The target is an XRE family transcriptional regulator from Sphingomonadaceae.

Target sequence: MKTIYAACLSRLGLSQSEAASRHGVRIDTVKSWSAGRNPVPQGAWDDLRAYEAQIVDRSEGIREAWESNGEIREIVATWQDARGLMALADFVLNAPVRPG

Starting binder sequence: SLLYTMIKVIERVLGKLAEYAKYPEARELIKELEKLKKELEILYKKGLDGPAIVSFELNKFLDIIEKVIPFLEKAIKEEAKKKKKNN

Predicted structure:
């Protein structure tokens, strides 16, 4: 059974190791949260919300590049980070329709 | 690692493409993404995620995504026309 925390990591494209690093905790702590063995503190939820906000910011950049000239490779390749890849996923999934 | 993230993105894109599996182009893109996903899973399990490998795989990933975007744009517009026509 997948906990809400584990589902959030999957949705954000974060491995348990990456999540542990971002939270500043041991991986065993993230595993415990993911398995539902211990409650997830508010600070950990706040960390995930901040990470999601960074993805949204990158998504705006991708949309601007797409609308400008239909090219997204350069911006994604320049970032080469997880947030940019997840932002690309959000862009692709949310009907990337050019205006006009 | 970016390998893990690419795998997760591919899973989400595959889920979306499955909605359009009646289109032959969608089925071909699904095949391409499934092949890349298997390759990435092997690399991820082996811990082979140095910068050169990641960059190489990212380029393969982007090659496919650049085909997915215009296909979905067209397919979504086409389905929207059908809804508008049926109203």
């Amino acid at each position: 059974m997948k906990t809400i925390y584990a589902a959030c990591l999957s949705r954000l494209g974060l491995s348990q190791s990456e999540a542990a690093s971002r939270h500043g905790v041991r991986i065993d702590t993230v595993k415990s949260w993911s398995a539902g063995r211990n409650p997830v503190p508010q600070g950990a939820w706040d960390d995930l919300r901040a990470y999601e906000a960074q993805i949204v910011d990158r998504s705006e950049g991708i949309r601007e590049a797409w609308e400008s000239n239909g090219e997204i490779r350069e911006i994604v390749a320049t970032w080469q980070d997880a947030r940019g890849l997840m932002a690309l996923a959000d862009f692709v999934l949310n009907a990337p329709v050019r205006p006009g | 690692s970016l390998l893990y993230t690419m795998i997760k993105v591919i899973e989400r894109v595959l889920g979306k493409l499955a909605e359009y599996a009646k289109y032959p182009e969608a089925r071909e893109l699904i095949k391409e993404l499934e092949k890349l996903k298997k390759e990435l899973e092997i690399l991820y399990k082996k811990g082979l995620d140095g910068p050169a490998i990641v960059s190489f795989e990212l380029n393969k990933f982007l090659d496919i995504i650049e085909k997915v975007i215009p296909f979905l744009e067209k397919a979504i517009k086409e389905e929207a026309k059908k809804k508008k026509k049926n109203n």

All structures were computer models, and the effects on binding were predicted from them rather than measured.

## Step 1: T5P/S55N/I65M

In the starting binder, T5 in helix 1 rested on the target's A82, L85 and M86. In helix 3, S55 had no steady partner and I65 touched target L88. The triple mutant came out ahead in the prediction and became the parent sequence. P5 kept target A82 and L85, N55 grazed Q80, and M65 stayed on L88. These modest contact changes did not explain the gain or single out one mutation.

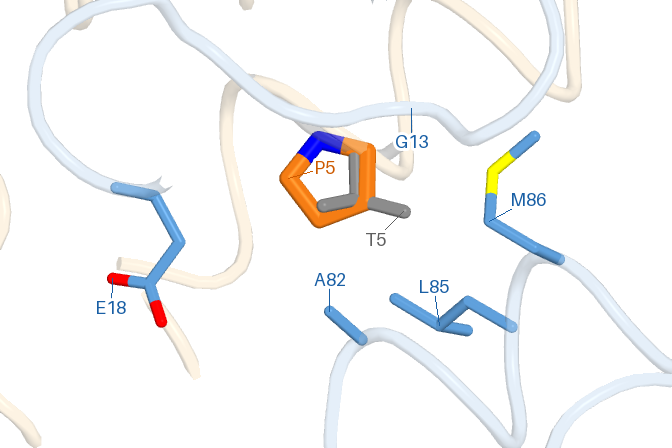
T5P near target A82, L85 and M86, with the old side chain gray, the new one orange and target residues blue. The close-ups each come from a single predicted structure, whose polar contacts are dashed; only those that persist from model to model count as bonds in the text.

## Step 2: L58Y/E73N/K77F

Binder L58 touched target Q80, and K77 touched V97. Binder E73 lay against target W66, P96 and V97 and held R98 through a backbone hydrogen bond and a salt bridge. The mutations brought a large predicted loss. Y58 reached more of the target, including V76 and A77, and F77 moved to R98. Neutral N73 kept the hydrogen bond but gave up the salt bridge and the surrounding packing, a plausible cost.

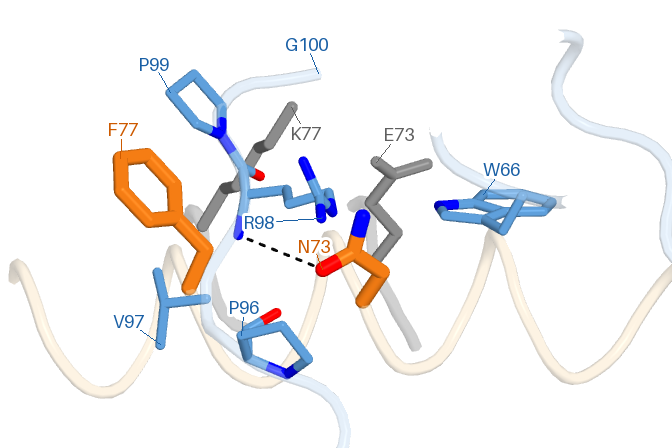
E73N/K77F beside target W66, P96, V97 and R98.

## Step 3: R12L/E73D/K81R

Binder R12 hydrogen-bonded to the backbone of target R11 and touched L93, E73 paired with target R98, and K81 had no steady contact. The prediction was essentially unchanged, and the parent sequence was kept. L12 packed against target R11 and L93, R81 remained free, and the shorter D73 only brushed target W66. Either the glutamate's contacts were dispensable or another mutation offset their loss.

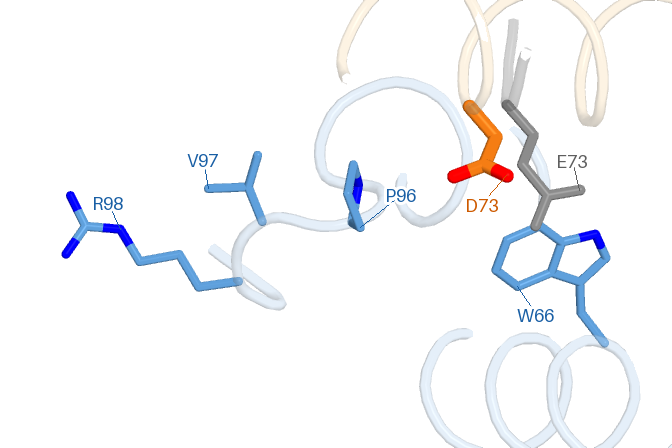
E73D with target W66, P96, V97 and R98.

## Step 4: K8R/E66I/I76T

Binder K8 lay on target G13 and M86, E66 formed a salt bridge with target R73, and I76 covered target A95 and V97. The modelled interaction got weaker. R8 hydrogen-bonded to target S10, I66 touched target I72 and R73 without pairing charges, and T76 shifted to target P96. Reduced nonpolar packing may have contributed, since binder I69 also lost target I72 and P96.

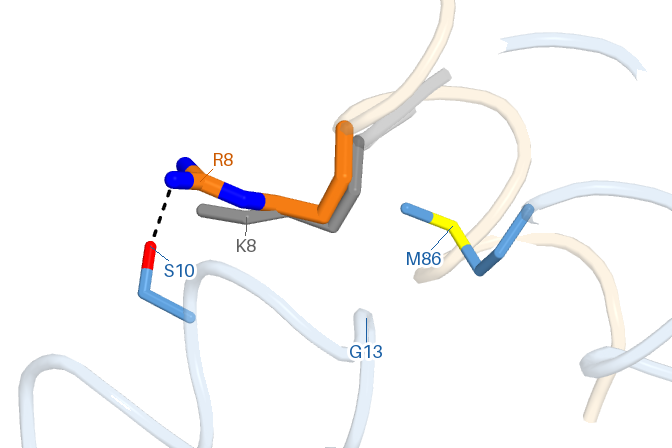
K8R near target S10, G13 and M86.

## Step 5: P5M/R12I/M65Y

Binder P5 sat on target A82 and L85, R12 spanned target R11 and L93, and M65 touched L88. Their replacement was predicted to destabilize the complex greatly. M5 added target G13 and M86, I12 met A89 and L93, and Y65 added I72, V92 and a hydrogen bond to the L88 backbone. However, binder Y4 lost target G13, L14 and S15, suggesting that the added bulk displaced helix 1.

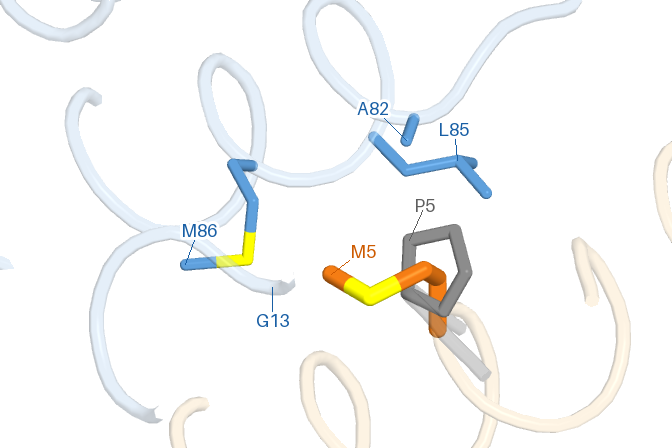
P5M among target G13, A82, L85 and M86.

## Step 6: K8Y/R12S/I76V

In the parent sequence, K8 touched target G13 and M86, R12 reached R11 and L93, and I76 lay on A95 and V97. This variant came out far behind in the prediction. Of those target partners, Y8 kept only M86, S12 only L93, and the new valine neither. Binder Y4 and V9 lost contacts too, so the interface probably suffered on both helices.

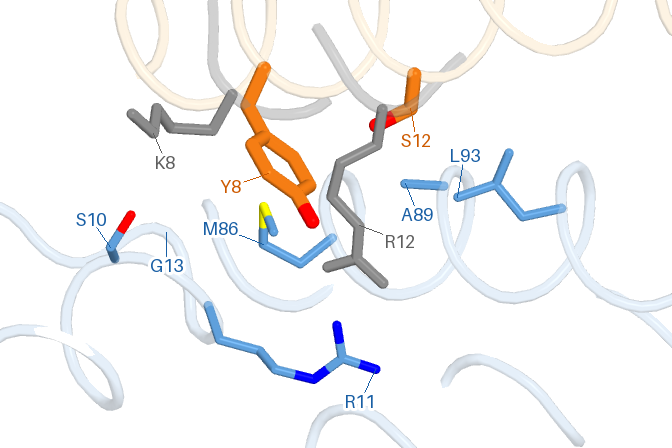
K8Y/R12S with target R11, G13, M86 and L93.

## Step 7: V9L/P70R/L72I

Binder V9 nestled among target L85, M86 and A89, while P70 touched target W66 and L72 touched P96. The predicted effect was strongly negative. L9 exchanged target M86 for L88, R70 found no steady partner, and the new isoleucine kept P96. Leucine may have been too large for the valine's site, or arginine poorly suited to its nonpolar surroundings.

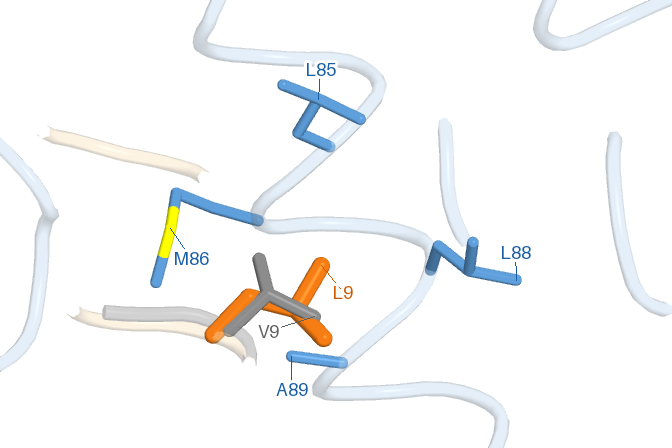
V9L against target L85, M86, L88 and A89.

## Step 8: L58K/P70E/K77E

Binder L58, P70 and K77 contacted target Q80, W66 and V97, respectively. With the mutations, the modelled interaction became much weaker. K58 only skimmed the target around V76 and Q80, E70 grazed W66, and E77 had no steady contact. Charged groups are costly to remove from water, which may have made them poor replacements for the nonpolar packing at binder positions 58 and 70.

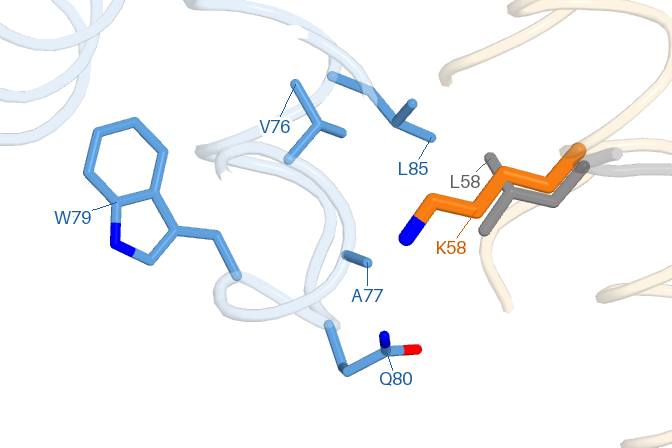
L58K near target V76, A77, W79, Q80 and L85.

## Step 9: F61P/L62F/E66P

Binder F61 rested on target L85 and L88, L62 touched target R73 and V76, and E66 paired with the same arginine. A large predicted loss followed. P61 met target W79, F62 lay on V76, A77 and Q80, and P66 touched I72. Target R73 also lost its bonds to binder N59 and D63. Proline cannot donate a backbone hydrogen bond, so two more in helix 3 probably distorted it.

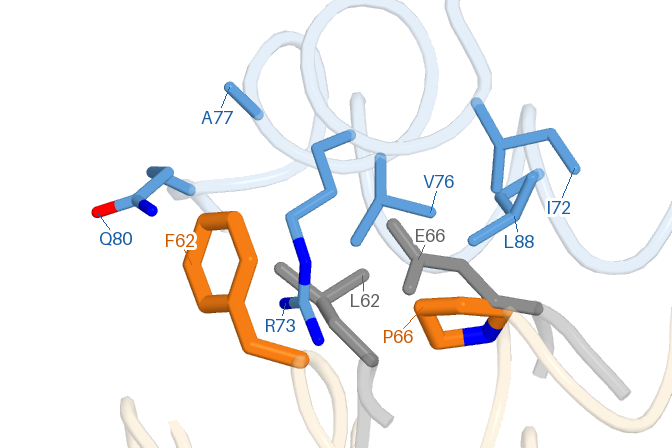
L62F/E66P beside target I72, R73, V76, A77 and Q80.

## Step 10: K16Q/D63E/E73W

Binder K16 touched target L93, while D63 and E73 formed salt bridges with target R73 and R98, respectively. The mutant fell far behind in the prediction. Q16 kept its partner, E63 scarcely reached target R73, and W73 lay on target W66, F91, A95 and P96. The aromatic packing, even with a new bridge from binder R12 to target D90, apparently could not replace the lost polar bonds.

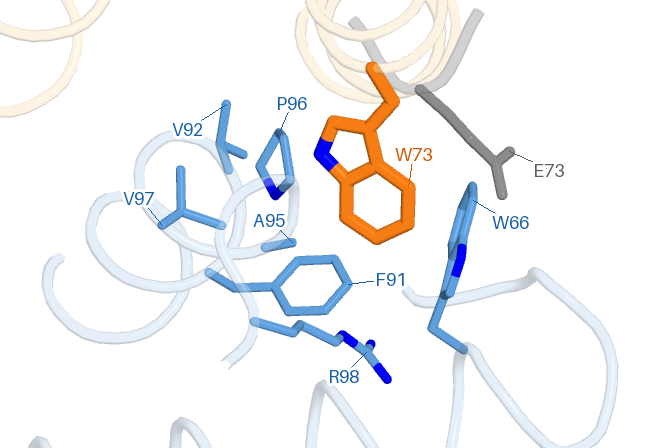
E73W among target W66, F91, A95, P96 and R98.

## Step 11: Y4P/I69L/L72A

Binder Y4 covered the target's G13, L14 and S15 loop. Binder I69 sat among target W66, I72, F91, V92 and P96, and L72 shared that proline. The mutations were predicted to destabilize the complex severely. L69 retained the isoleucine's partners, but neither P4 nor A72 held a steady contact. Removing those two large side chains seemed the likelier cause.

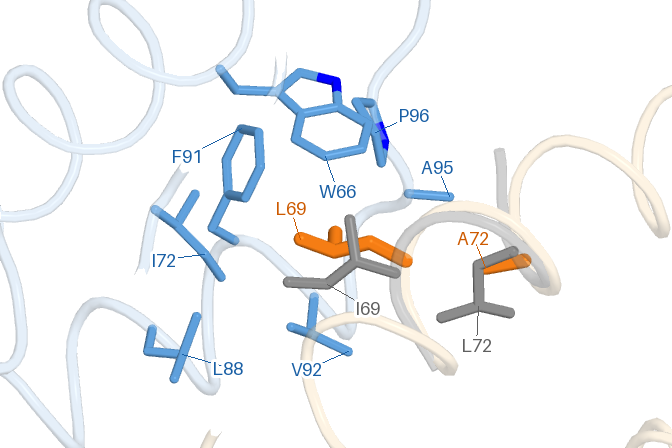
I69L/L72A with target W66, I72, F91, V92 and P96.

## Step 12: P5E/R12E/L72Y

Binder P5 touched target A82 and L85, R12 contacted R11 and L93, and L72 lay on P96. The predicted loss was large. The binder could not be placed reliably, so no new contacts could be read. One possibility was that the glutamates were unwelcome beside a largely nonpolar target helix that also carried the acidic D90.

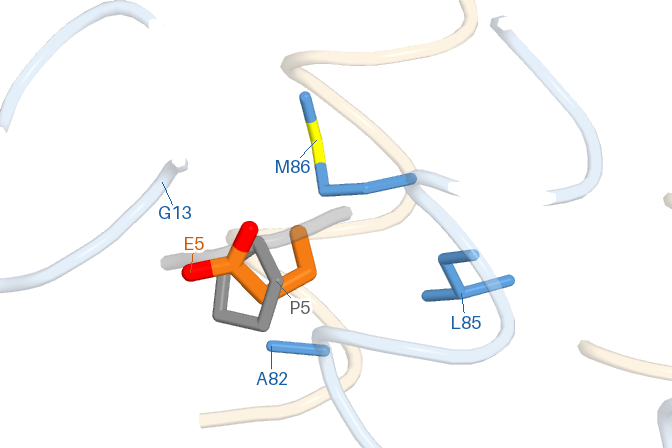
P5E with target G13, A82, L85 and M86.

## Step 13: R12A/F61L/E66A

Three binder side chains were made smaller: R12 at target R11 and L93, F61 at L85 and L88, and E66 at R73. The modelled interaction stayed about as strong, and the parent sequence was retained. A12 kept target L93, L61 grazed L85, and A66 had no steady partner. The original side chains thus appeared nonessential, although new contacts from binder V13 and K16 to target V92 may have compensated.

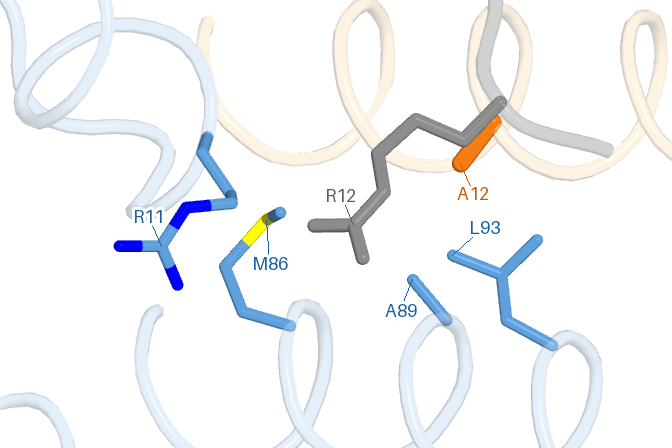
R12A near target R11, M86, A89 and L93.

## Step 14: P5T/M65I/I76K

Binder P5, on target A82 and L85, and M65, on L88, reverted to their starting identities, while I76, on A95 and V97, became lysine. The predicted effect was negative. T5 added target M86 and a hydrogen bond to the G13 backbone, and I65 kept L88. K76 touched target V97 and bonded to the A95 backbone, but binder L72 lost target P96 and E73 lost W66. The lysine may have unsettled this nonpolar patch.

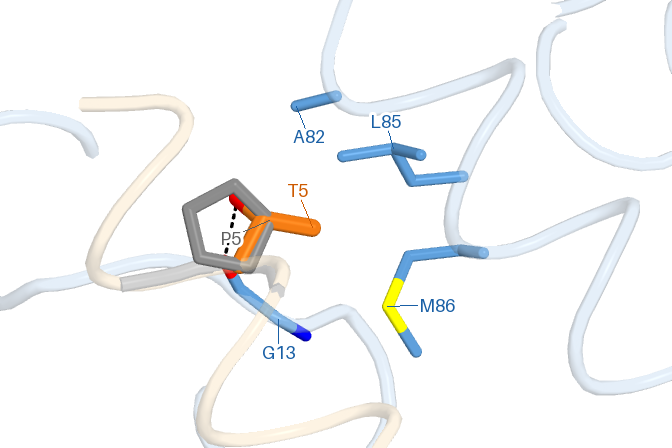
P5T beside target G13, A82, L85 and M86.

## Step 15: P5T/V9A/M65I

The same two reversions were combined with a mutation of binder V9, which touched target L85, M86 and A89. The variant came out level in the prediction and was not carried forward. T5 and I65 made the same contacts as in step 14, while A9 only brushed the valine's partners. The reversions were tolerable here, which pointed to I76K as the earlier liability without proving it.

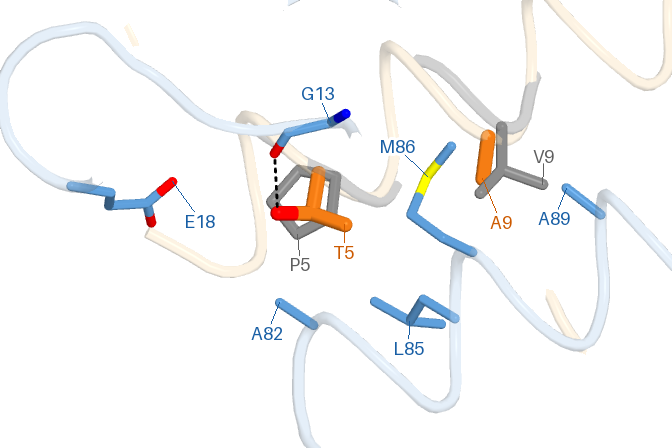
P5T/V9A with target G13, A82, L85, M86 and A89.

## Step 16: V9M/N59W/E73R

Binder V9 lay on target L85, M86 and A89, N59 hydrogen-bonded to target R73, and E73 paired with target R98. The modelled interaction weakened sharply. M9 shifted to target L88 and A89, and W59 rested on target R73 and A77. The binder's new arginine lost target R98 and only skimmed W66, F91 and P96. Charge repulsion was a likely contributor, as was excess bulk at binder position 9.

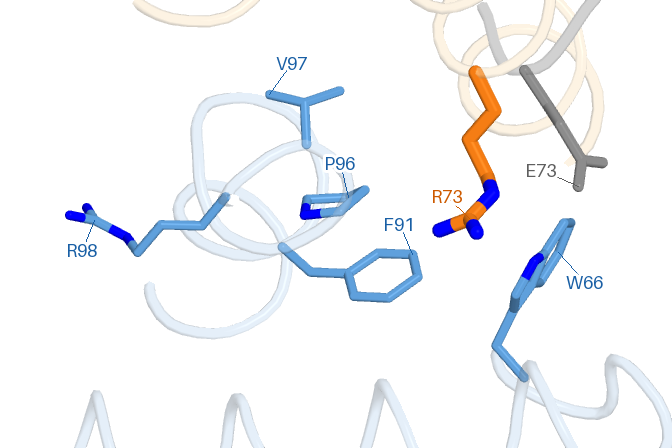
E73R near target W66, F91, P96 and R98.

## Step 17: R12Y/F61E/L72Y

Binder R12 contacted target R11 and L93, F61 covered L85 and L88, and L72 touched P96. The result was a large predicted loss. Y12 bonded to the backbone of target S10 and lay against M86 and L93, Y72 kept P96, and E61 hardly reached L85. Since leucine at binder position 61 had been tolerated with similarly little contact, a charge facing the target's leucines was a plausible cause.

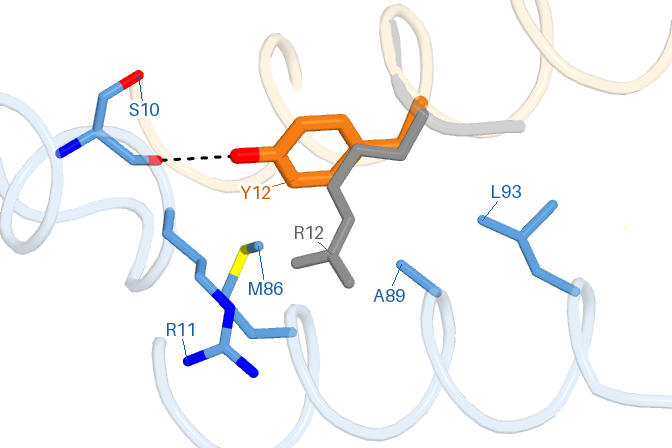
R12Y among target S10, R11, M86 and L93.

## Step 18: R12L/L62D/P70L

Binder R12 bonded to the backbone of target R11 and touched L93, L62 lay on target R73 and V76, and P70 touched W66. The mutations were predicted to stabilize the complex and were kept. L12 packed against target R11 and L93, D62 retained V76, and L70 met I72. Binder M65 gained target V92 and E66 gained I72, although F61 lost L88 and N59 lost its bond to R73. Replacing proline may have let helix 3 settle more favorably, and a helpful L12 would fit step 3, but no mutation was tested alone.

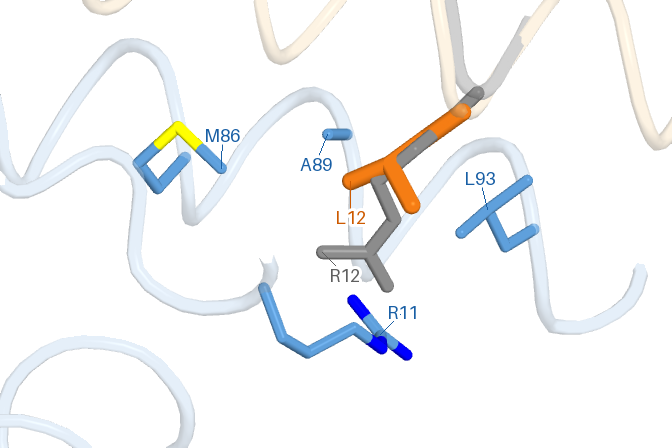
R12L beside target R11, M86, A89 and L93.

## The resulting design

The best design combined T5P/S55N/I65M with R12L/L62D/P70L and came out far ahead of the starting binder in the prediction, with a confidently modelled interface.

Final binder sequence: SLLYPMIKVIELVLGKLAEYAKYPEARELIKELEKLKKELEILYKKGLDGPAIVNFELNKFDDIMEKVILFLEKAIKEEAKKKKKNN

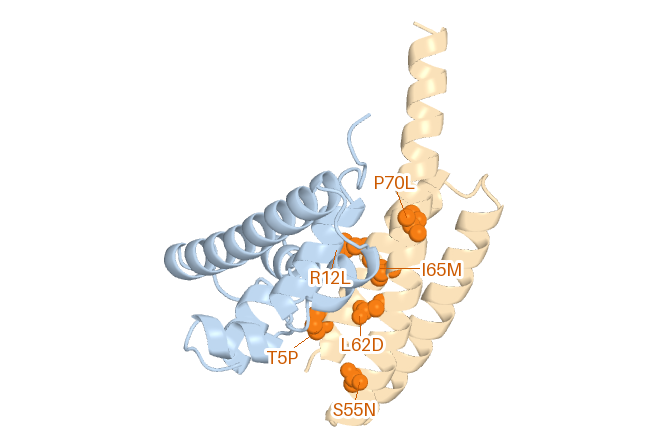
The final complex, with the target pale blue, the binder pale orange and side chains that differ from the start as orange spheres.

The predictions favored a largely nonpolar face built from two binder helices, although each position's role was inferred from combined mutations. On helix 1, aromatic Y4 covered the target loop from G13 to S15. Compact residues at positions 5 and 9 suited the target helix from A82 to A89, and leucine served at the more tolerant position 12.

On helix 3, hydrophobic residues at 61, 65, 69 and 70 covered target L85, L88, V92, F91, W66 and I72, while binder L72 and I76 met the target loop from A95 to V97. Glutamate at binder position 73 supplied the charge partner for target R98, with K77 bonding to that residue's backbone. Salt bridges to target R73 appeared less necessary.

The predictions disfavored combinations that enlarged binder position 9, trimmed Y4 and L72, added prolines to helix 3, or placed charges at 5, 58, 61, 70 or 76. They also disfavored those that removed the negative charge at binder position 73, even when new contacts formed elsewhere.